User: The target is an ATP-binding cassette domain-containing protein from Oenococcus sicerae.

Target sequence: MVFPMCHVELKNLSFAYSDQFVIKNLSMNLSGGHAYRINGKNGIGKTTLLKIINRDLPLHNGSMDSTISREEHIYLSDQNILDPVLSAYEHLDFLKSVGYVGAGADAEFEKMAKEMAVDQYLQQTSKNLSLGTKRKITFLLLYLQAPKFLILDEFFSGIDDSGMHIISKYLKLFVSSGHLLVFVAHTDPKGFSLDYENIDLGERNRI

Starting antibody Fv: VH: QVQLVQSGAEVRKPGASVKVSCKASGDTETYNYRSWVRQAPGQGLEWMGGIITIFRRRNYAQAFQGRVTITANESTSTAYMELSSLRSEDTAIYYCARFDYNTNGLLYWGAGTLVTVSS VL: DIQMTQSPSTLSASIGDRVTITCRASEGINNSLAWYQQKPGKAPKLLIYKAKSLPSGAPSRFSGSGSGTDFTLTISSLQPDDFATYYCQQLFRPRITFGGGTKLEIK

Predicted complex (target, then binder):
Amino acid sequence: MVFPMCHVELKNLSFAYSDQFVIKNLSMNLSGGHAYRINGKNGIGKTTLLKIINRDLPLHNGSMDSTISREEHIYLSDQNILDPVLSAYEHLDFLKSVGYVGAGADAEFEKMAKEMAVDQYLQQTSKNLSLGTKRKITFLLLYLQAPKFLILDEFFSGIDDSGMHIISKYLKLFVSSGHLLVFVAHTDPKGFSLDYENIDLGERNRI
Amino acid sequence: QVQLVQSGAEVRKPGASVKVSCKASGDTETYNYRSWVRQAPGQGLEWMGGIITIFRRRNYAQAFQGRVTITANESTSTAYMELSSLRSEDTAIYYCARFDYNTNGLLYWGAGTLVTVSS
Amino acid sequence: DIQMTQSPSTLSASIGDRVTITCRASEGINNSLAWYQQKPGKAPKLLIYKAKSLPSGAPSRFSGSGSGTDFTLTISSLQPDDFATYYCQQLFRPRITFGGGTKLEIK
């Protein structure tokens, strides 16, 4: 239990696209060993906030202090990121080739794929896979990179109830290991059983 | 074939920052890994960091932790490297290179961007 | 981080010589090693990948050997175009490291 070691603090954060502020004077604390759901109306700045936390967008004003190294972040959205001409194994081989996944990861990958009922699809190119199958494979590929901070932006769309149950199991292990989860979801996915704290961006972000 | 086009030479004073861009042309690949490698005059190659652009999965050399920021714009196939708190020893040619899955190596290299830090 | 130690740092040789350059990793890297050739004023060029493999178009006089921690680049019969600096590089860990380089000079 290393909760004091994982922390992200936002102090008076502001961000604008051109001259239009999307986030203004926002403060919050995010601690490892916890899961946080960011709530609010569409367009209130949820995705922008997640991209700032992932360091994809700069700060306009304020600061972000984090004990989590940049190498330990993973961001997943609703966008498909699988190469349509590559199989799941070919994606895994790429990640092994650049050192983000261990050379011996195939057994764990195959075990997790069997639990998610996608093990029969690991040799197929991704263009012929259902959205739910693609998302399960994407989750496995990124989970094996052993991140300490997961940022999930509308990621659960298209995953069936049994897949959500297995993903929840792995996210519970992730959080119980002292790691940090932040996510956005418009509806509660069926089969999602993870405990989380709600953060209402509408009350905290004064546009 | 992939070609990497880097932004032009820069002159900066100590303490400033510099941001170098690297655009991949002729490439529609969704999986790519962009590395930044610098070379001071008369010195060897020094890896600074890299990014898997679609995942925004970043890694940095220990020597550059806290001073380097690597970002990407997937829609323009462009990666960026920003180096802050510049010193005279940061005077170097900054190369962008792209990993090639088939060879498992940095197959594609930009022509380099000279950054001069004059005190 | 994995340290990559190249030797020699400078090598003088004549055209036609057989030349050997070595690279040692501070820990096992399997075959995740590349060799690069760099000429003055030019970007590095990938010469060998996966320790032993030549990319398309690379001259057959270049060969790589080794696995684990000890690696060798060999030029079987040195040509005028081969006078350059050579770097080894590991891709076993996400934090890439290069060797210090070997400058190959004409005798």
């Amino acid at each position: 239990m290393v909760f004091p070691m994982c922390h992200v603090e936002l102090k008076n954060l502001s961000f604008a696209y051109s001259d239009q502020f999307v986030i203004k004077n926002l403060s919050m604390n995010l601690s490892g060993g916890h899961a946080y759901r960011i709530n609010g109306k569409n367009g209130i700045g949820k995705t922008t906030l997640l991209k700032i936390i992932n360091r994809d967008l700069p700060l306009h004003n304020g600061s972000m202090d984090s004990t989590i190294s940049r190498e330990e972040h993973i961001y997943l959205s609703d966008q498909n990121i699988l190469d349509p001409v590559l199989s799941a194994y070919e994606h895994l081989d790429f990640l092994k080739s650049v050192g983000y996944v261990g050379a011996g990861a195939d057994a764990e990958f195959e075990k997790m794929a069997k639990e998610m009922a996608v093990d029969q699809y690991l040799q197929q190119t991704s263009k012929n896979l259902s959205l739910g199958t693609k998302r399960k494979i994407t989750f496995l590929l990124l989970y094996l990179q052993a991140p300490k901070f997961l940022i999930l932006d509308e990621f659960f769309s298209g995953i069936d109830d049994s897949g959500m149950h297995i993903i929840s199991k792995y996210l519970k292990l992730f959080v119980s290991s002292g790691h940090l989860l932040v996510f956005v979801a418009h509806t509660d996915p069926k089969g999602f059983s993870l405990d989380y704290e709600n953060i209402d961006l509408g009350e905290r972000n004064r546009i | 074939q992939v070609q990497l086009v880097q932004s032009g030479a820069e002159v900066r004073k100590p303490g400033a920052s510099v941001k170098v861009s690297c655009k991949a042309s002729g490439d529609t690949e969704t999986y790519n890994y962009r590395s930044w490698v610098r070379q001071a005059p008369g010195q060897g190659l020094e890896w600074m960091g890299g990014i898997i652009t679609i995942f925004r999965r970043r890694n940095y050399a220990q020597a550059f932790q806290g001073r380097v920021t690597i970002t990407a714009n997937e829609s323009t196939s462009t990666a960026y490297m920003e180096l802050s708190s510049l010193r005279s020893e940061d005077t170097a040619i900054y190369y962008c290179a792209r990993f090639d899955y088939n060879t498992n190596g940095l197959l594609y290299w930009g022509a380099g961007t000279l950054v001069t830090v004059s005190s | 981080d994995i340290q990559m130690t190249q030797s020699p740092s400078t090598l003088s040789a004549s055209i036609g010589d057989r030349v050997t350059i070595t690279c040692r990793a501070s820990e096992g890297i399997n075959n995740s090693l590349a060799w690069y050739q760099q000429k003055p004023g030019k970007a590095p060029k990938l010469l060998i990948y996966k320790a032993k493999s030549l990319p398309s178009g690379a001259p057959s006089r270049f060969s790589g050997s080794g696995s684990g921690t000890d690696f060798t680049l060999t030029i079987s019969s040195l040509q005028p175009d081969d006078f350059a600096t050579y770097y080894c590089q590991q891709l076993f860990r996400p934090r890439i490291t290069f060797g210090g380089g070997t400058k190959l000079e004409i005798k």

Where is the site?

Model: It is a largely helical surface, with hydrophobic Ile81, Phe94, Leu95, Val98 and Tyr100 beside charged Asp56, Arg70 and Glu71. All structures and binding effects here are computed predictions, not measurements. H: and L: mark the antibody's heavy and light chains, each numbered sequentially; target residues have no prefix.

User: Would L:R95F be an affinity-maturing swap?

Model: No, it erodes predicted affinity. L:Arg95 in CDR-L3 forms a salt bridge with Glu71. Phenylalanine has no charge to offer, and the variant cannot be placed reliably.

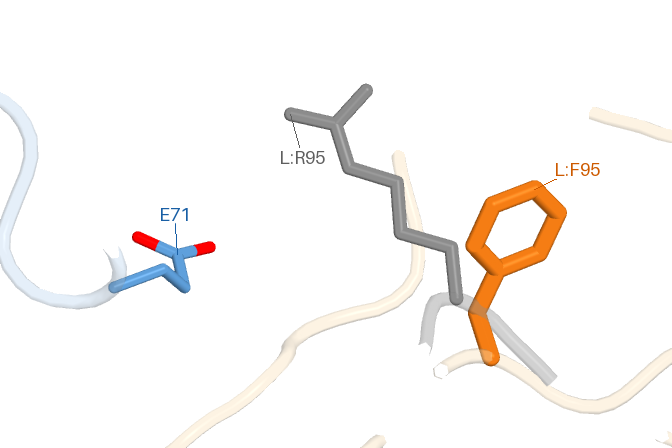
L:R95F near Glu71, with the old side chain gray, the new one orange and the target blue. Dashes in these pictures mark polar contacts in a single prediction; the description keeps to bonds found in a majority of the models.

User: Verdict on H:N59E?

Model: Predicted to be detrimental. H:Asn59 in CDR-H2 rests against Glu71, so glutamate may bring charge repulsion, though its position is uncertain.

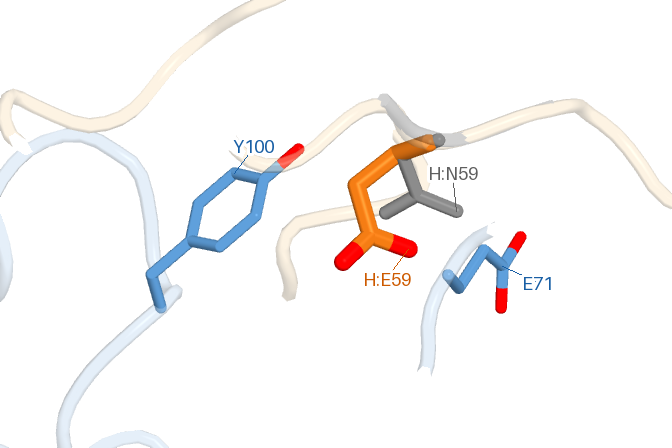
H:N59E laid onto the parent's pose, near Glu71 and Tyr100.

User: If the parent sequence acquires H:I52A, H:I54F and H:R58F, which way does binding move?

Model: Sharply downward, in the prediction. H:Ile52 contacts Phe94 and Tyr100, H:Ile54 meets Ile81, and H:Arg58 bonds to Asp56 and the Asn54 backbone. No dependable arrangement emerges afterward, and no single swap can be blamed.

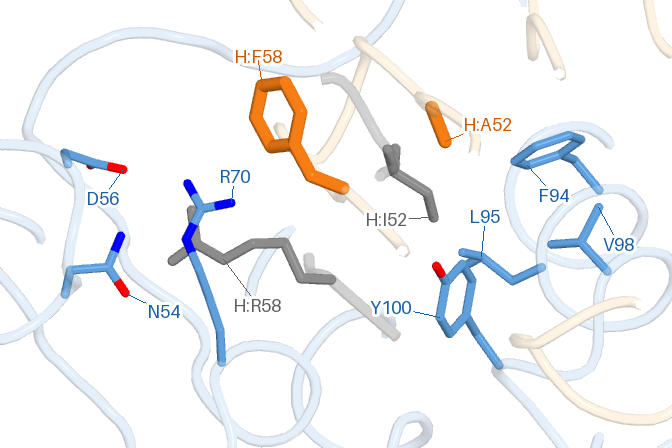
H:R58F and H:I52A with Asp56, Phe94 and Tyr100.

User: Is H:R57Y predicted to strengthen or weaken binding?

Model: Predicted to weaken it greatly. H:Arg57 lies against Ile74 and Tyr100 while hydrogen-bonding to Gln145 and the Glu71 backbone. Tyrosine probably cannot reach both polar partners, and its placement is unresolved.

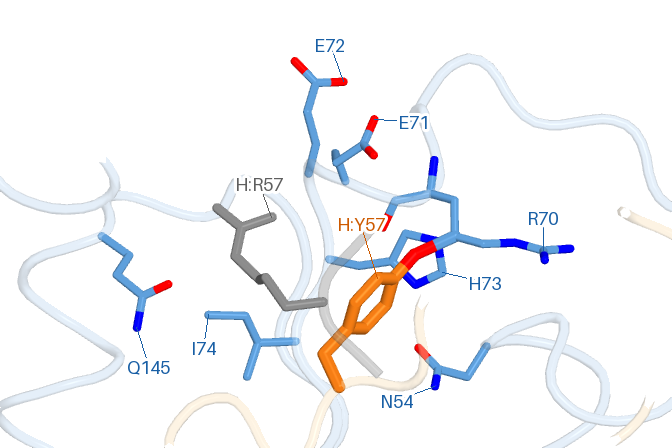
H:R57Y near Glu71, Ile74 and Gln145.

User: Does H:R57H leave binding unchanged?

Model: No, predicted binding falls steeply. Histidine also finds no convincing fit, plausibly because it lacks the length and multiple donors with which arginine spans Glu71 and Gln145.

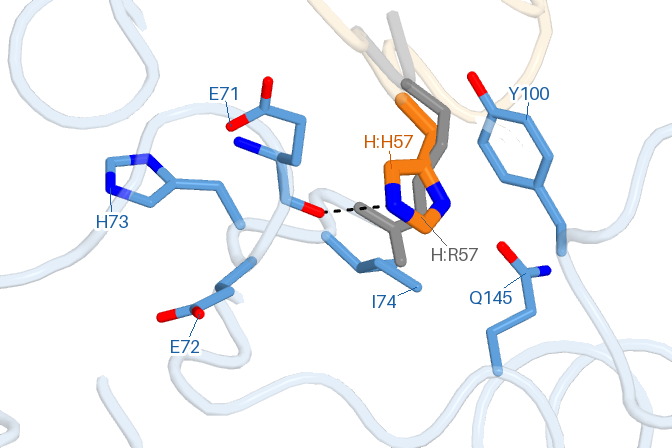
H:R57H near Glu71, Tyr100 and Gln145.

User: Would H:F55Y, H:R58W and L:L91S together mature affinity?

Model: No, predicted affinity stays about flat. H:Tyr55 keeps Ile81 and Leu95 but loses Leu142. H:Trp58 trades bonds to Asn54 and Asp56 for packing against Arg70, while L:Ser91 turns a glancing contact into a hydrogen bond to the Ser97 backbone. Gains and losses may cancel.

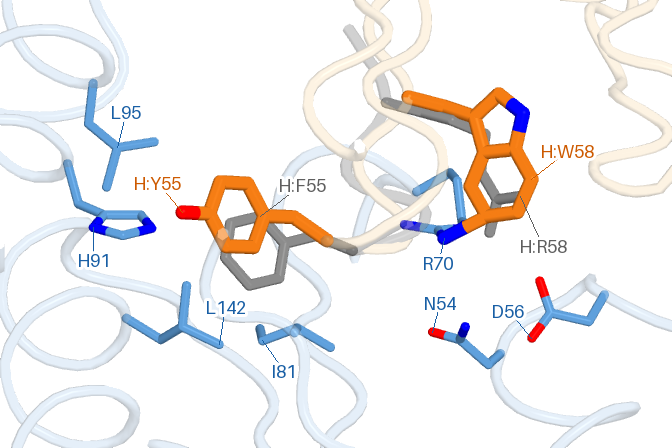
H:F55Y and H:R58W with Asp56, Arg70, Ile81 and Leu142.

User: Verdict on L:R95I?

Model: Detrimental to modelled binding. Isoleucine cannot replace the salt bridge to Glu71, and the docking becomes uncertain. A hydrocarbon seems ill suited to this acidic neighbor.

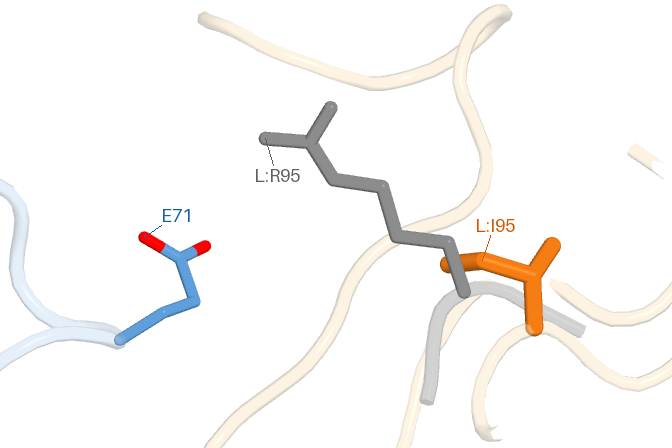
L:R95I beside Glu71.

User: Suppose the parent sequence gains H:F55W, L:P94Q and L:R95Q. Where does binding go?

Model: Probably nowhere; the prediction is about level. The larger H:Trp55 loses Leu95 but adds Ile74, Leu76 and Leu141. L:Gln94 keeps Tyr100 without Gly99, and L:Gln95 only grazes Glu71. The salt bridge is dispensable in this combination, perhaps because glutamine remains polar or the new packing compensates.

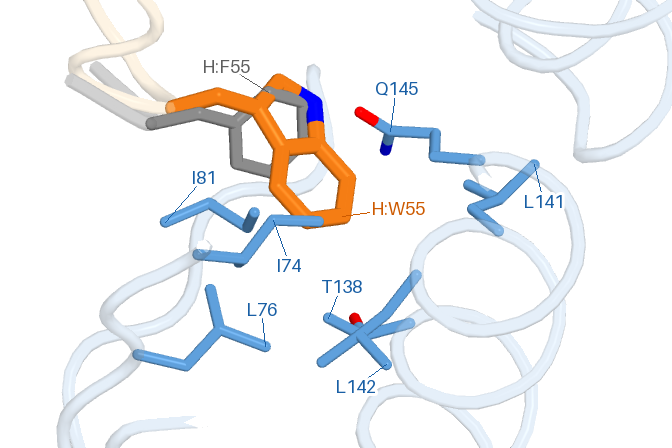
H:F55W among Ile74, Leu76, Ile81, Leu141 and Leu142.

User: Does L:R95Y strengthen or weaken binding?

Model: It is predicted to weaken it. Tyrosine removes the charge facing Glu71 and yields no trustworthy structure, like phenylalanine and isoleucine. The starting design remains the parent sequence.

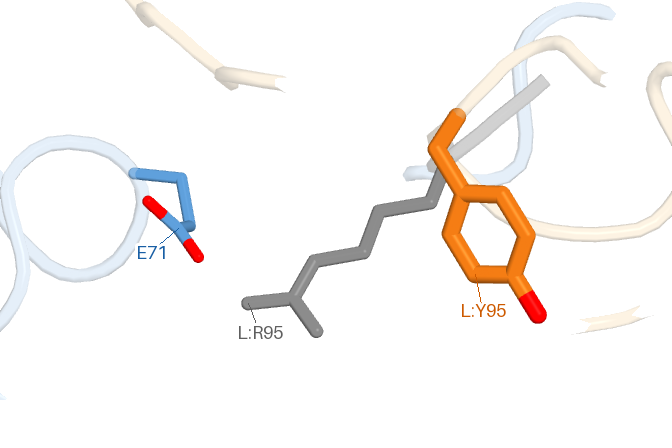
L:R95Y beside Glu71.

User: Does H:I54L leave binding unchanged?

Model: No, predicted binding rises greatly. Isoleucine packs against Ile81 alone, whereas leucine also reaches His91, Phe94 and Leu95. Moving the branch one carbon farther from the backbone probably fits this hydrophobic patch better. Nearby, H:Phe55 gains Leu76 and Thr138, although two framework hydrogen bonds to Arg70 disappear. This variant becomes the parent sequence.

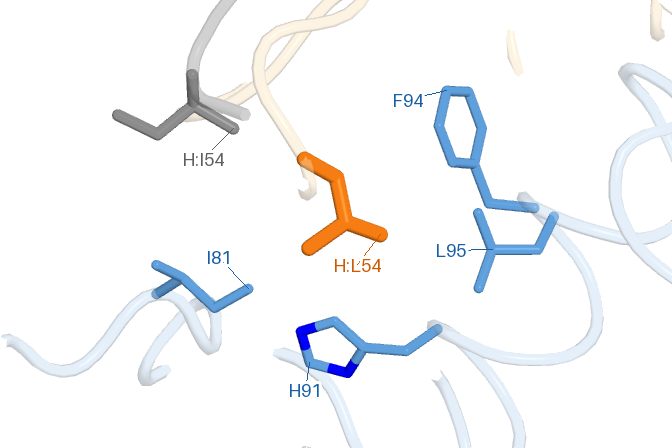
H:I54L with Ile81, His91, Phe94 and Leu95, the old binder laid onto the new pose.

User: Would H:R58P count as affinity maturation?

Model: No, it severely erodes predicted affinity. H:Arg58 only brushes the target in this parent. Proline contacts Glu71, but the antibody shifts and H:Leu54 loses His91, Phe94 and Leu95. Proline's constrained backbone may distort CDR-H2.

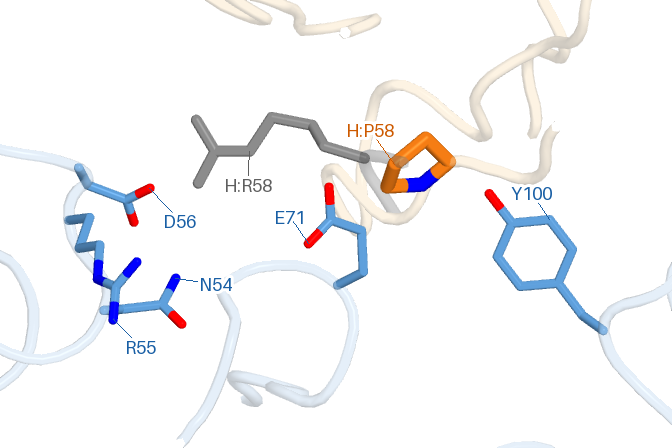
H:R58P near Asp56, Glu71 and Tyr100.

User: Verdict on H:R57L?

Model: Strongly detrimental, as modelled. Leucine retains Tyr100 but gives up Ile74 and both hydrogen bonds, and H:Leu54 again loses its added contacts. Arginine's polar tip apparently helps seat the whole loop.

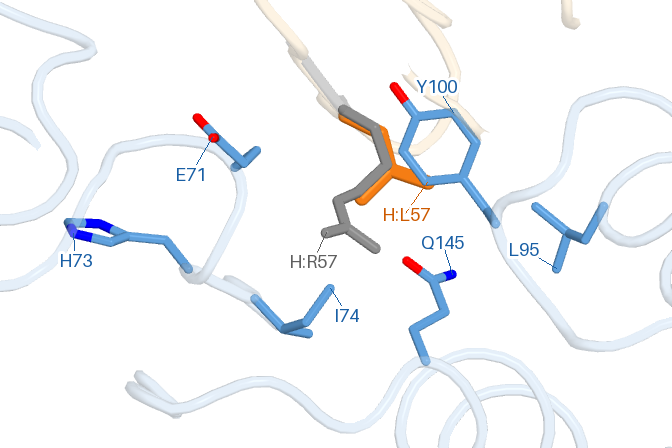
H:R57L near Glu71, Ile74, Tyr100 and Gln145.

User: With H:N32Y, H:F99L and L:R93N, which way would binding move?

Model: Downward, by prediction. Neither residue at H:32 engages the target steadily. In CDR-H3, H:Leu99 keeps Val98 but exchanges Phe94 for Ser97, while position L:93 stays marginal. Lost aromatic packing might outweigh new hydrogen bonds from H:Tyr31, but the swaps' effects cannot be separated.

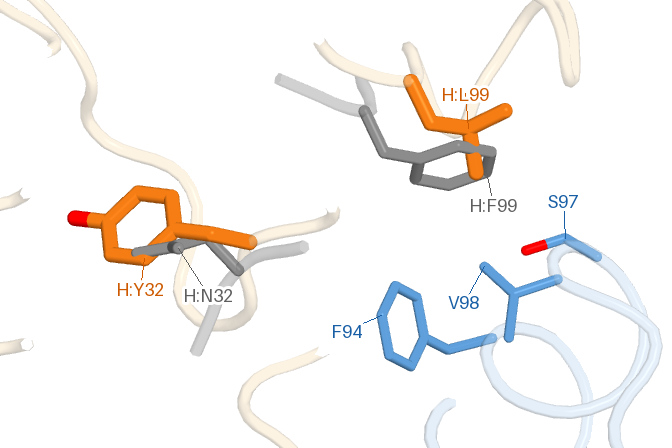
H:F99L and H:N32Y with Phe94, Ser97 and Val98.

User: Should L:S32D strengthen or weaken binding?

Model: It is expected to weaken it greatly. Neither serine nor aspartate makes a stable target contact from this CDR-L1 position. L:Leu91 loses its packing against Ser97 and Val98, but the contacts do not readily explain so large a drop.

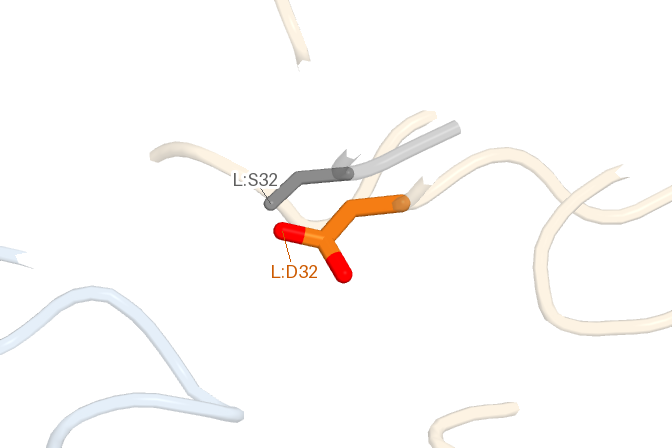
L:S32D, with no target residue close enough to draw.

User: Do H:I52V, H:R56N and H:Y101L leave binding unchanged?

Model: No, computed binding goes up. The smaller H:Val52 keeps Phe94 and Tyr100 and adds Val98. H:Asn56 hydrogen-bonds through its backbone to Arg70, where arginine merely skims Asp56, and H:Leu101 preserves tyrosine's contact with Phe94. Trimming bulk may let the loops settle, though the credit belongs to the group. All three join the parent sequence.

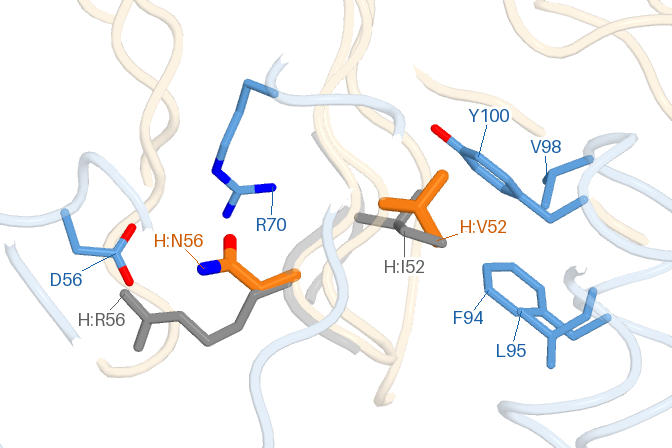
H:I52V and H:R56N with Arg70, Phe94, Val98 and Tyr100.

User: Would H:R58P mature affinity in this parent?

Model: No, predicted affinity drops sharply. Here H:Arg58 forms a salt bridge with Asp56, despite lying near the positive Arg70. Proline instead leans on Arg70, while H:Leu54 loses Phe94 and H:Phe55 loses Thr138, again suggesting a disturbed loop.

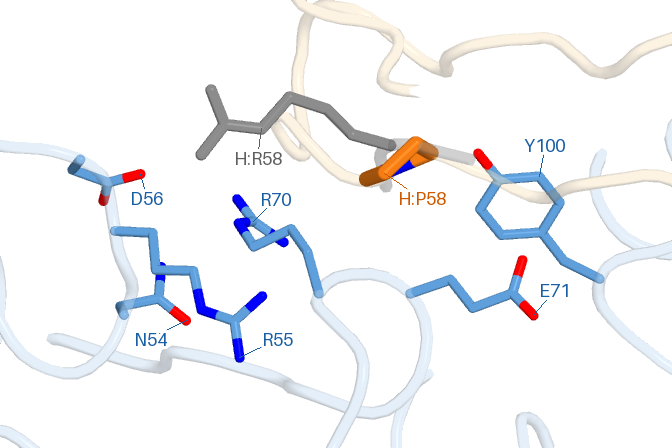
H:R58P near Asp56, Arg70 and Glu71.

User: Verdict on L:S32Y, L:L91H and L:R93N?

Model: About neutral in the prediction. L:His91 hydrogen-bonds to the backbone of Ser97, which leucine hardly reaches, but H:Asn104 loses its own bond to that serine, possibly an even trade. L:Tyr32 and L:Asn93 gain only faint contacts. The parent sequence stands.

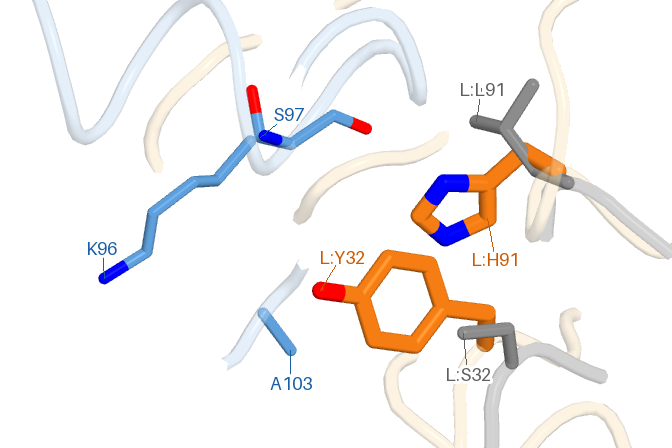
L:L91H and L:S32Y near Lys96, Ser97 and Ala103.

User: Which design is best overall?

Model: The one carrying H:I52V, H:I54L, H:R56N and H:Y101L. It has a confidently modelled interface and far better predicted binding than the start.

Final sequence: VH: QVQLVQSGAEVRKPGASVKVSCKASGDTETYNYRSWVRQAPGQGLEWMGGIVTLFNRRNYAQAFQGRVTITANESTSTAYMELSSLRSEDTAIYYCARFDLNTNGLLYWGAGTLVTVSS VL: DIQMTQSPSTLSASIGDRVTITCRASEGINNSLAWYQQKPGKAPKLLIYKAKSLPSGAPSRFSGSGSGTDFTLTISSLQPDDFATYYCQQLFRPRITFGGGTKLEIK

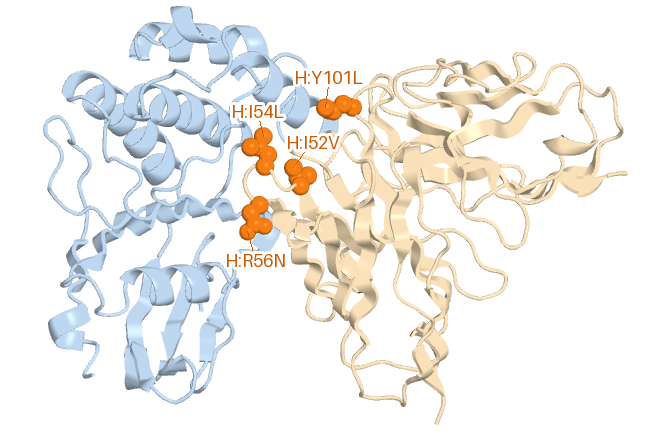
The final complex, target pale blue and binder pale orange, with changed side chains as orange spheres.

User: What does this target want from a binder?

Model: The predictions favor a hydrophobic CDR-H2 tip with a polar anchor. That means leucine at H:54 against Ile81, His91, Phe94 and Leu95, an aromatic at H:55, valine or isoleucine at H:52, and arginine at H:57 linking Glu71 and Gln145. H:Phe99 and H:Leu101 extend the packing over Val98 and Phe94. At the charged edge, they favor keeping H:Asn59 and L:Arg95 beside Glu71.

They disfavor replacing H:Arg57, proline at H:58, acidic side chains at H:59 or L:32, and hydrophobic or aromatic ones at L:95.